# Substitutions in a minibinder against a Pirellulaceae protein

The target was the carboxypeptidase regulatory-like domain-containing protein from Pirellulaceae, possibly a single domain of it.

Target sequence: MFLLLAVGLFAGCMGGAGDRPDTGKVTGVVTLDGSPLEGATVMFQPTEGRPSAGETDSSGKYVLMYSVDVEGAKVGQHTVTISKENQKFDGDGELTSSKETVPSKYNQKTELSEEVASGENTIDFPLTSK

Starting minibinder sequence: DMETRKVMLLVKVSKAIRILMKEALKKPDSEEKIRAVEEYFERLLKMIKEGKSEKEVMEVVKELAKKVMN

Folding the sequences together gives this model.
């Protein structure tokens, strides 16, 4: 059953109009004082263009998403932020946040900078609370 | 831009889902609540990809939270 494939668009000559930047896949592990940091937001903000972001899992592992369907980040230099606010649901189902638990040198006053290469990147963040 | 908004909303929803899964695991009816969390997450992902507003998405998160926390 191959009938509908012939209706598809000519993809080759239209590549320039799509204008998706070259991206590299980015994964890694975040720890705080040696322990996995679960539920943190990792954001890579490139020098130009839109950021990529991900959330750390129970082992502290994150995967960056450039869009909902595309993992990775732009190739090039990034400013990185890592944050984790205490969050909970109240009895009415409202999500509340109270306090940042990651030192400001990793978010509001971030000192983190990383370069993303094309292909696969493993970038770990061994953070300290000091 | 719309793609940045979708990614940031995806991260926000993923964090909420993680919290609700942990709560669901604590409940006596955990199997039912875990299934609800999984079904709602699939629905929320579709809503985000379709470009639904943060308000619309977070209302569905609130609905799930009520199911889990009760």
């Amino acid at each position: 059953m191959f009938l509908l494939l012939a209706v598809g668009l000519f993809a080759g000559c239209m590549g320039g109009a799509g204008d998706r930047p070259d991206t590299g896949k980015v994964t890694g592990v975040v720890t705080l004082d040696g322990s996995p940091l679960e539920g943190a937001t990792v954001m890579f903000q490139p020098t130009e263009g839109r950021p990529s972001a991900g959330e750390t899992d129970s082992s502290g592992k994150y995967v960056l998403m450039y869009s909902v369907d595309v993992e990775g980040a732009k190739v090039g230099q990034h400013t990185v932020t890592i944050s984790k606010e205490n969050q909970k649901f109240d009895g009415d189902g409202e999500l509340t946040s109270s306090k940042e638990t990651v030192p400001s040198k990793y978010n509001q006053k971030t000192e983190l900078s990383e370069e993303v290469a094309s292909g696969e990147n493993t970038i770990d963040f061994p953070l300290t609370s000091k | 831009d719309m793609e940045t908004r979708k990614v940031m909303l995806l991260v926000k929803v993923s964090k909420a889902i993680r919290i609700l899964m942990k709560e669901a695991l604590k409940k006596p009816d955990s199997e039912e609540k875990i299934r609800a969390v999984e079904e709602y997450f699939e629905r929320l992902l579709k809503m985000i990809k379709e470009g639904k507003s943060e308000k619309e998405v977070m209302e569905v998160v609130k609905e799930l939270a009520k199911k889990v926390m009760n």

All structures and binding effects described here were predicted by computation, and none was measured.

Design 1. E3W, near the start of the binder's first helix, decreased predicted affinity relative to the starting sequence, which remained the parent. Both side chains lay against target R50, but tryptophan offered no negative charge to complement the arginine, a possible reason for the decline. Binder K6 also lost contact with target V68.

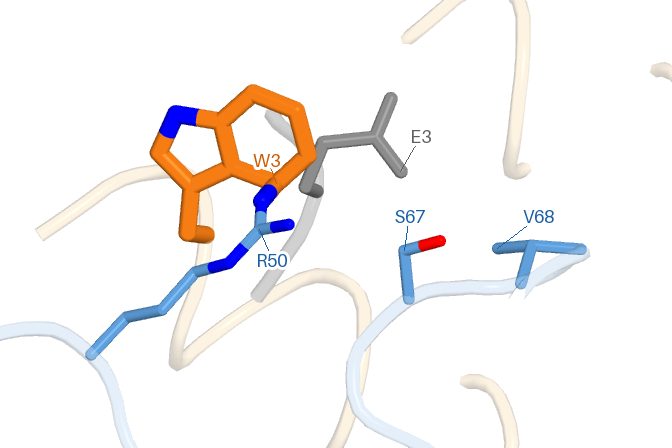
E3W near target R50, S67 and V68, with the old side chain gray, the new one orange and target residues blue. In every panel, a dashed line is a polar contact in that particular model; the text counts only contacts that most of the models share.

Design 2. The pair A16V and K49E was strongly disfavored by the calculation. In the parent sequence, A16 in helix 1 touched target F89, while K49 in helix 2 met target V68 and formed a salt bridge with target D69. The variant could not be placed reliably. Repulsion between the new glutamate and D69 was plausible, but neither substitution was tested alone.

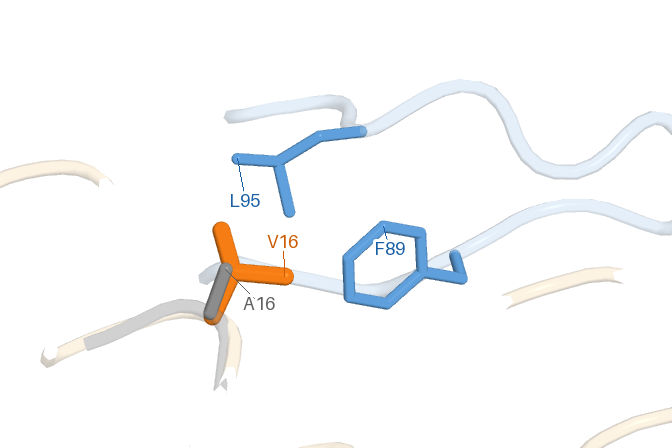
A16V laid onto the parent's pose, beside target F89 and L95.

Design 3. V7L left predicted affinity about the same and was not kept. The helix 1 valine had contacted target A53 and S67, whereas the longer leucine reached S52, A53 and M65. Binder L10 gained contact with target V68 as binder K6 lost it, and binder V11 left target A53 and G54. These gains and losses may have canceled.

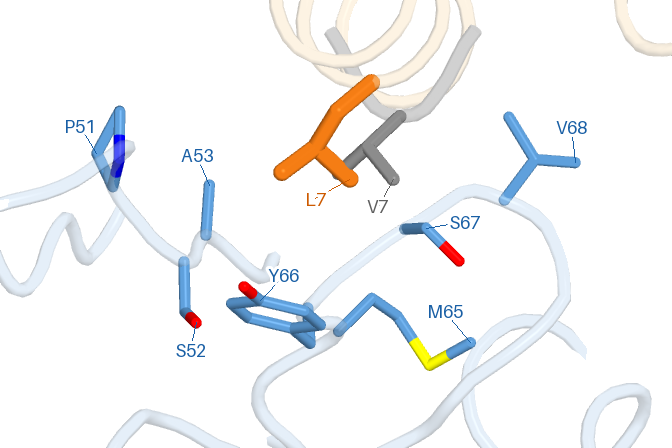
V7L among target S52, A53, M65 and S67.

Design 4. S14H, in helix 1, was neither favored nor disfavored, so the parent sequence stood. Like serine, histidine only grazed target E55, suggesting that the ring added little. Elsewhere, binder M69 reached target D90, and binder V11 lost target T41.

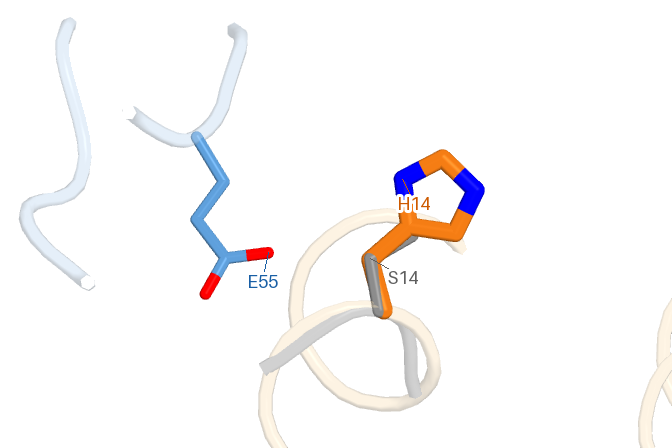
S14H beside target E55.

Design 5. The V11F design was expected to be a weaker binder. Valine sat on helix 1 against target strand residues T41, A53 and G54; phenylalanine exchanged T41 for E55. Binder R18 lost its packing with target E38 and D57, as did binder K66 with target D92. Alanine and glycine allow a helix to approach closely, and a bulky ring may have disturbed that fit.

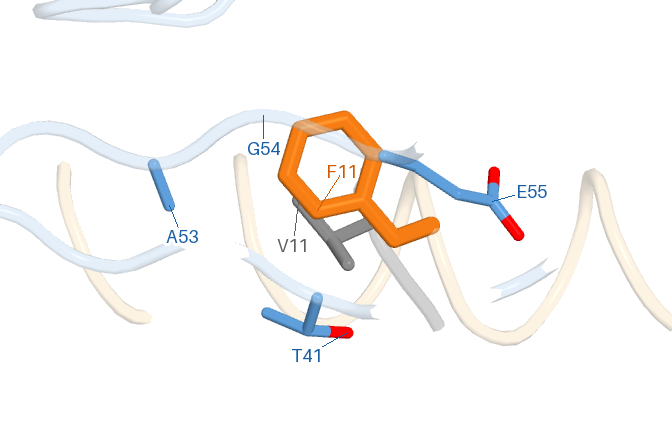
V11F against target T41, A53, G54 and E55.

Design 6. With R18K in helix 1, predicted affinity decreased. Arginine had spanned target E38, E55 and D57, forming a salt bridge with E55 and a hydrogen bond to the target's T56 backbone. Lysine retained only the E55 contact and salt bridge. Charge alone apparently could not replace arginine's broad, hydrogen-bonding guanidinium group.

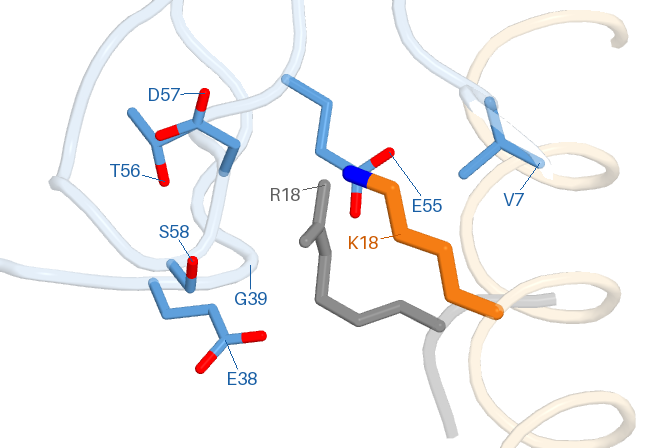
R18K near target E38, E55, T56 and D57.

Design 7. Combining V11R with R18H gave a design far inferior by the score. No dependable model of the complex emerged. A long, charged side chain replaced the valine facing target T41, A53 and G54, while a shorter, mostly neutral one replaced the arginine paired with target E55. Either could have contributed.

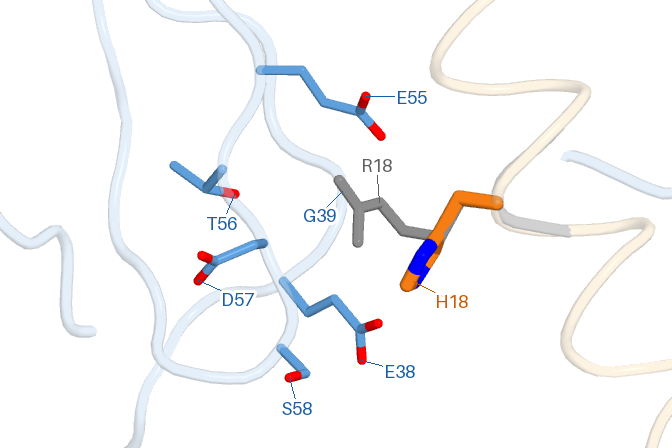
R18H laid onto the parent's pose, near target E38, E55, T56 and D57.

Design 8. The K22Y design was predicted to bind more weakly. Late in helix 1, lysine had formed a salt bridge with E38 in a target loop. Tyrosine hydrogen-bonded to the same glutamate, but its neutral hydroxyl was probably a poor substitute for a positive charge.

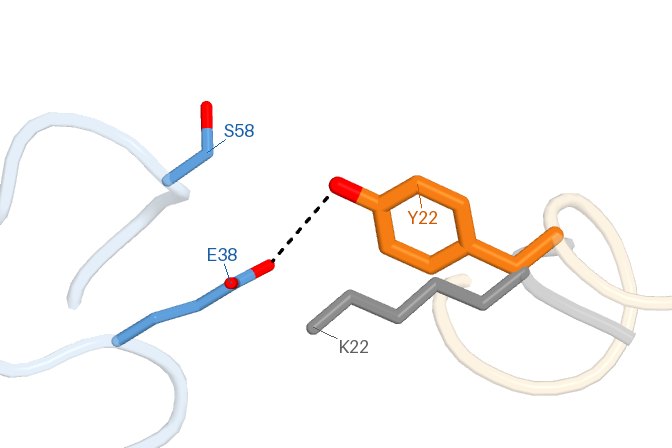
K22Y beside target E38 and S58.

Design 9. The calculation disfavored K6I together with M8W, both in helix 1. In the parent sequence, K6 rested against target V68 and M8 against target M43. Tryptophan may have been too bulky to replace flexible methionine, but the variant's placement was uncertain and the two effects could not be separated.

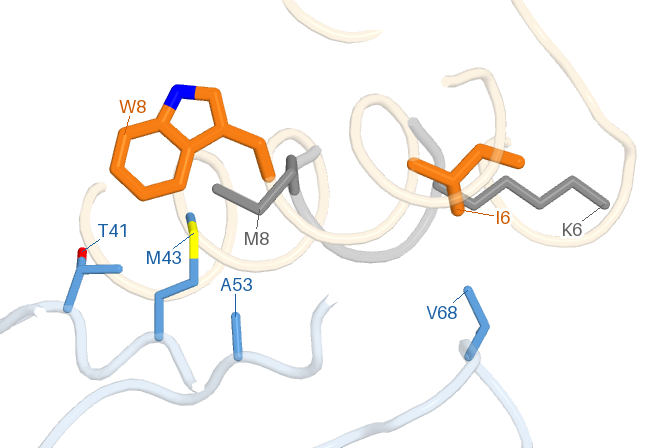
M8W and K6I laid onto the parent's pose, near target T41, M43, A53 and V68.

Design 10. E3D lowered predicted affinity. The shorter aspartate kept glutamate's contact with target R50 and even added a salt bridge to it, so the contacts did not explain the result. An extra salt bridge in a model does not guarantee an improvement.

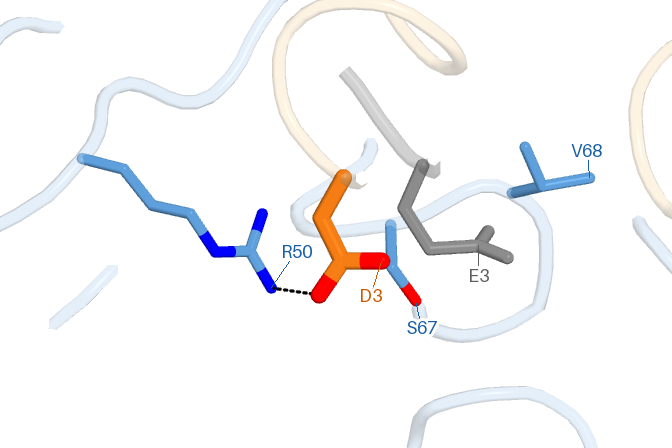
E3D near target R50, S67 and V68.

Design 11. A16L increased predicted affinity, and this design became the parent sequence. Alanine had reached only target F89, whereas leucine extended across Q87, F89 and L95 on the target's strands. Fuller burial of this largely hydrophobic patch was the likely benefit. Binder L10, S14 and M69 also gained contacts with target V68, E55 and G91, respectively, while binder R18 lost target E38 and binder K62 lost target G93.

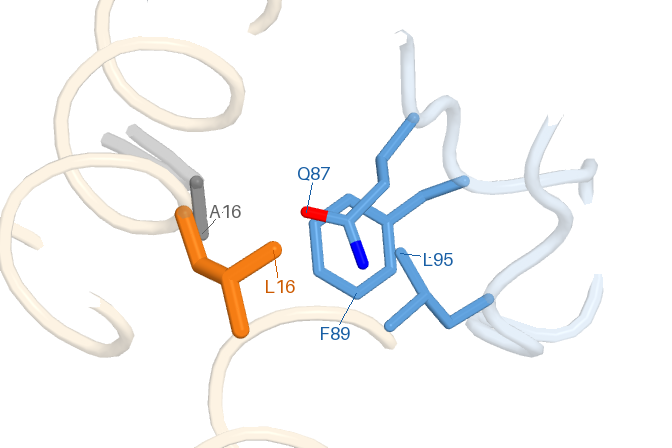
A16L against target Q87, F89 and L95.

Design 12. E38V, in the binder's second helix, made no appreciable difference to predicted binding and was not retained. The glutamate had touched M1 at the target's amino terminus, while valine found no consistent partner. That contact therefore seemed dispensable.

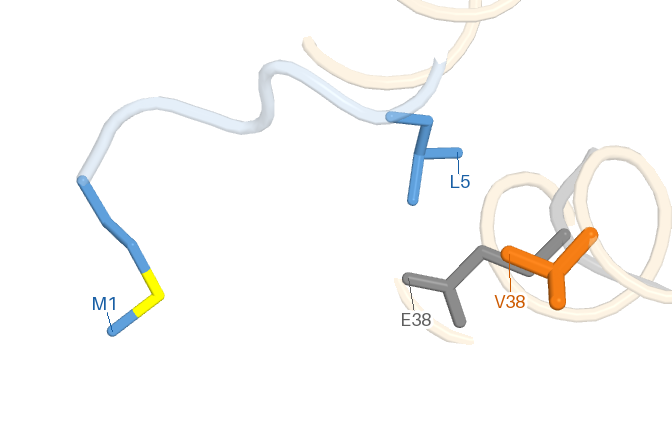
Binder substitution E38V near target M1 and L5.

Design 13. T4Q was about level with the parent sequence by the score and was also set aside. Early in helix 1, glutamine preserved threonine's contact with target P51 and extended to the neighboring R50. Binder R18 meanwhile lost its packing against target E55, perhaps offsetting any gain.

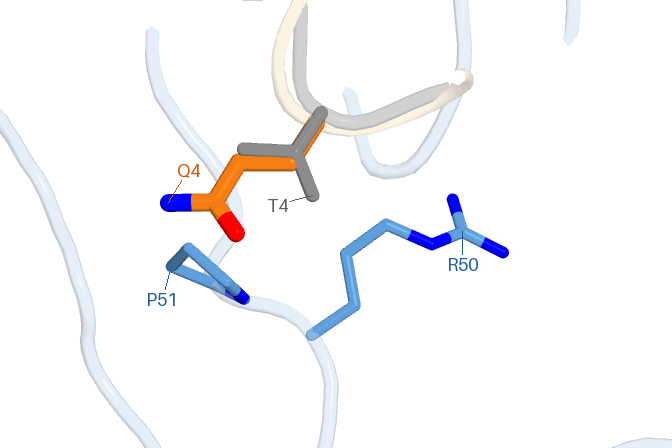
T4Q beside target R50 and P51.

Design 14. A design carrying K15N and L25E, both in helix 1, was predicted to bind more tightly and became the parent sequence. Asparagine kept lysine's contacts with target G39 and E55, but hydrogen-bonded to target Q87 instead of T41. Binder R18 shifted its packing from target E55 to E38. Neither leucine nor glutamate at binder position 25 held a lasting target contact. The direct interface change was thus at position 15, although the gain could not be assigned to either substitution alone.

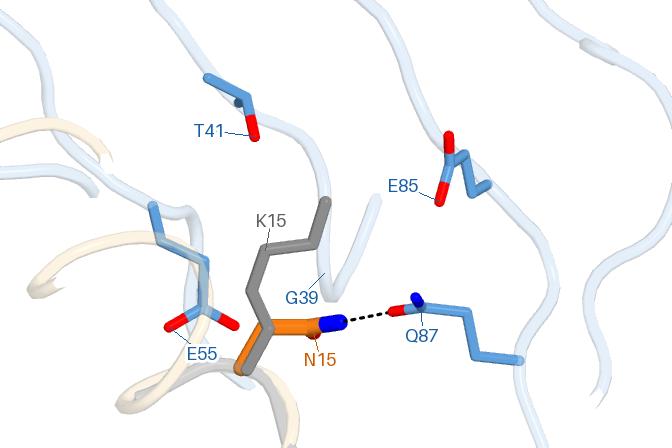
K15N among target G39, T41, E55 and Q87.

Design 15. S14K was favored by the calculation and carried into the parent sequence. Where serine had scarcely reached target E55, lysine lay along it and formed a salt bridge. Binder N15 also gained a hydrogen bond to the backbone of target G39. Since histidine had changed little here in an earlier parent, reach combined with a dependable positive charge probably mattered.

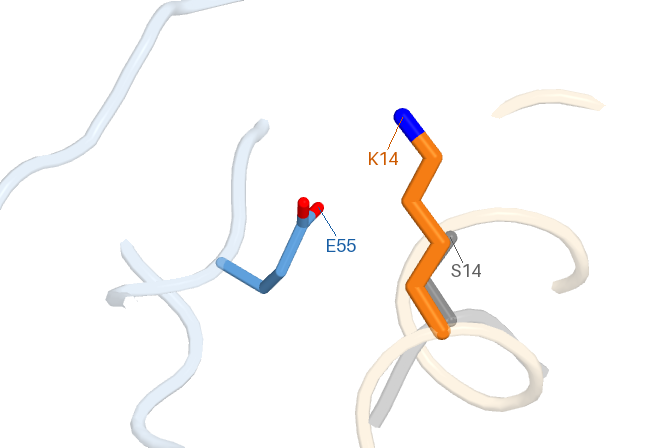
S14K beside target E55.

Design 16. With V11R and N70L together, predicted affinity decreased sharply. Arginine hydrogen-bonded to target T41 but gave up valine's contacts with target A53, G54 and E55. At the binder's carboxyl terminus, leucine could not reproduce asparagine's hydrogen bond to the target G91 backbone and only brushed G91 and D92. Binder N15 lost its bond to target G39, while binder M69 gained contact with target G93. Both designs containing V11R fared very poorly, which suggested a mismatch at position 11, though neither isolated it.

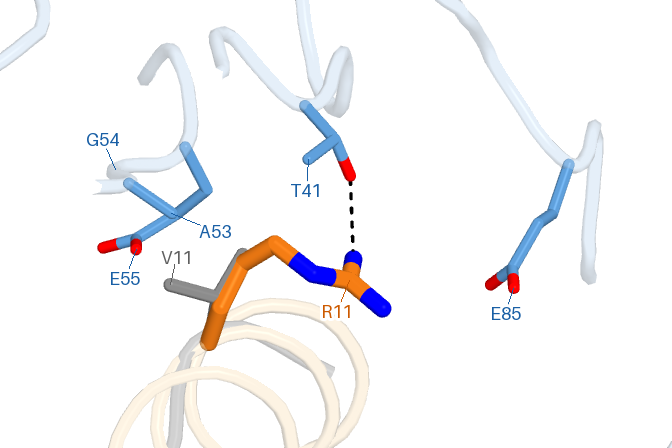
V11R near target T41, A53, G54 and E55.

The best design overall was design 15, carrying S14K, K15N, A16L and L25E. It was expected to be a much stronger binder than the starting sequence, and its interface was modelled with confidence.

Final sequence: DMETRKVMLLVKVKNLIRILMKEAEKKPDSEEKIRAVEEYFERLLKMIKEGKSEKEVMEVVKELAKKVMN

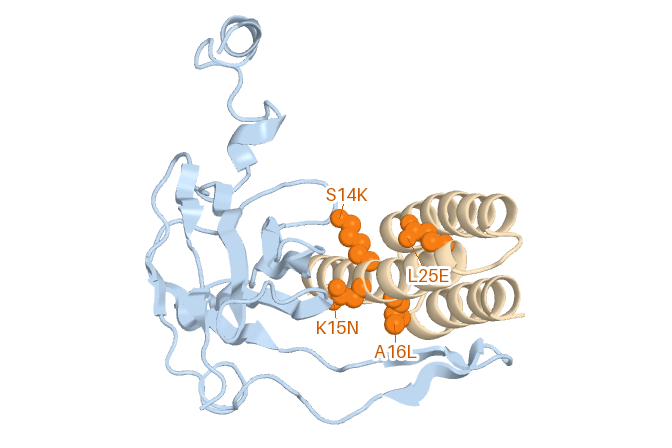
The final complex, with the target pale blue, the binder pale orange and side chains that differ from the start shown as orange spheres.

Against this target, the predictions favored a binder whose first helix carried most of the interface, with hydrophobic side chains sized to the surface opposite. Leucine was preferred to alanine at position 16, joining binder I19, L20, V61, A65 and M69 around target F89. At position 11, facing target T41, A53 and G54, compact valine was preferred.

Around these contacts, the predictions favored positive side chains near the target's acidic residues: K14 at target E55, K22 at target E38, and R18, which ended against target D57. Binder K49 and K62 kept salt bridges to target D69 and E94, though their individual contributions were not tested. The best design also used asparagines for hydrogen bonds. N15, introduced with E25, bonded in the final model to target T41 and the G39 backbone, and N70 bonded to the target G91 backbone.

The calculation argued against phenylalanine, and probably arginine, at binder position 11, and against replacing R18 with lysine, K22 with tyrosine, or E3 with tryptophan or aspartate. The larger side chains tried at binder positions 4 and 7 brought no predicted benefit.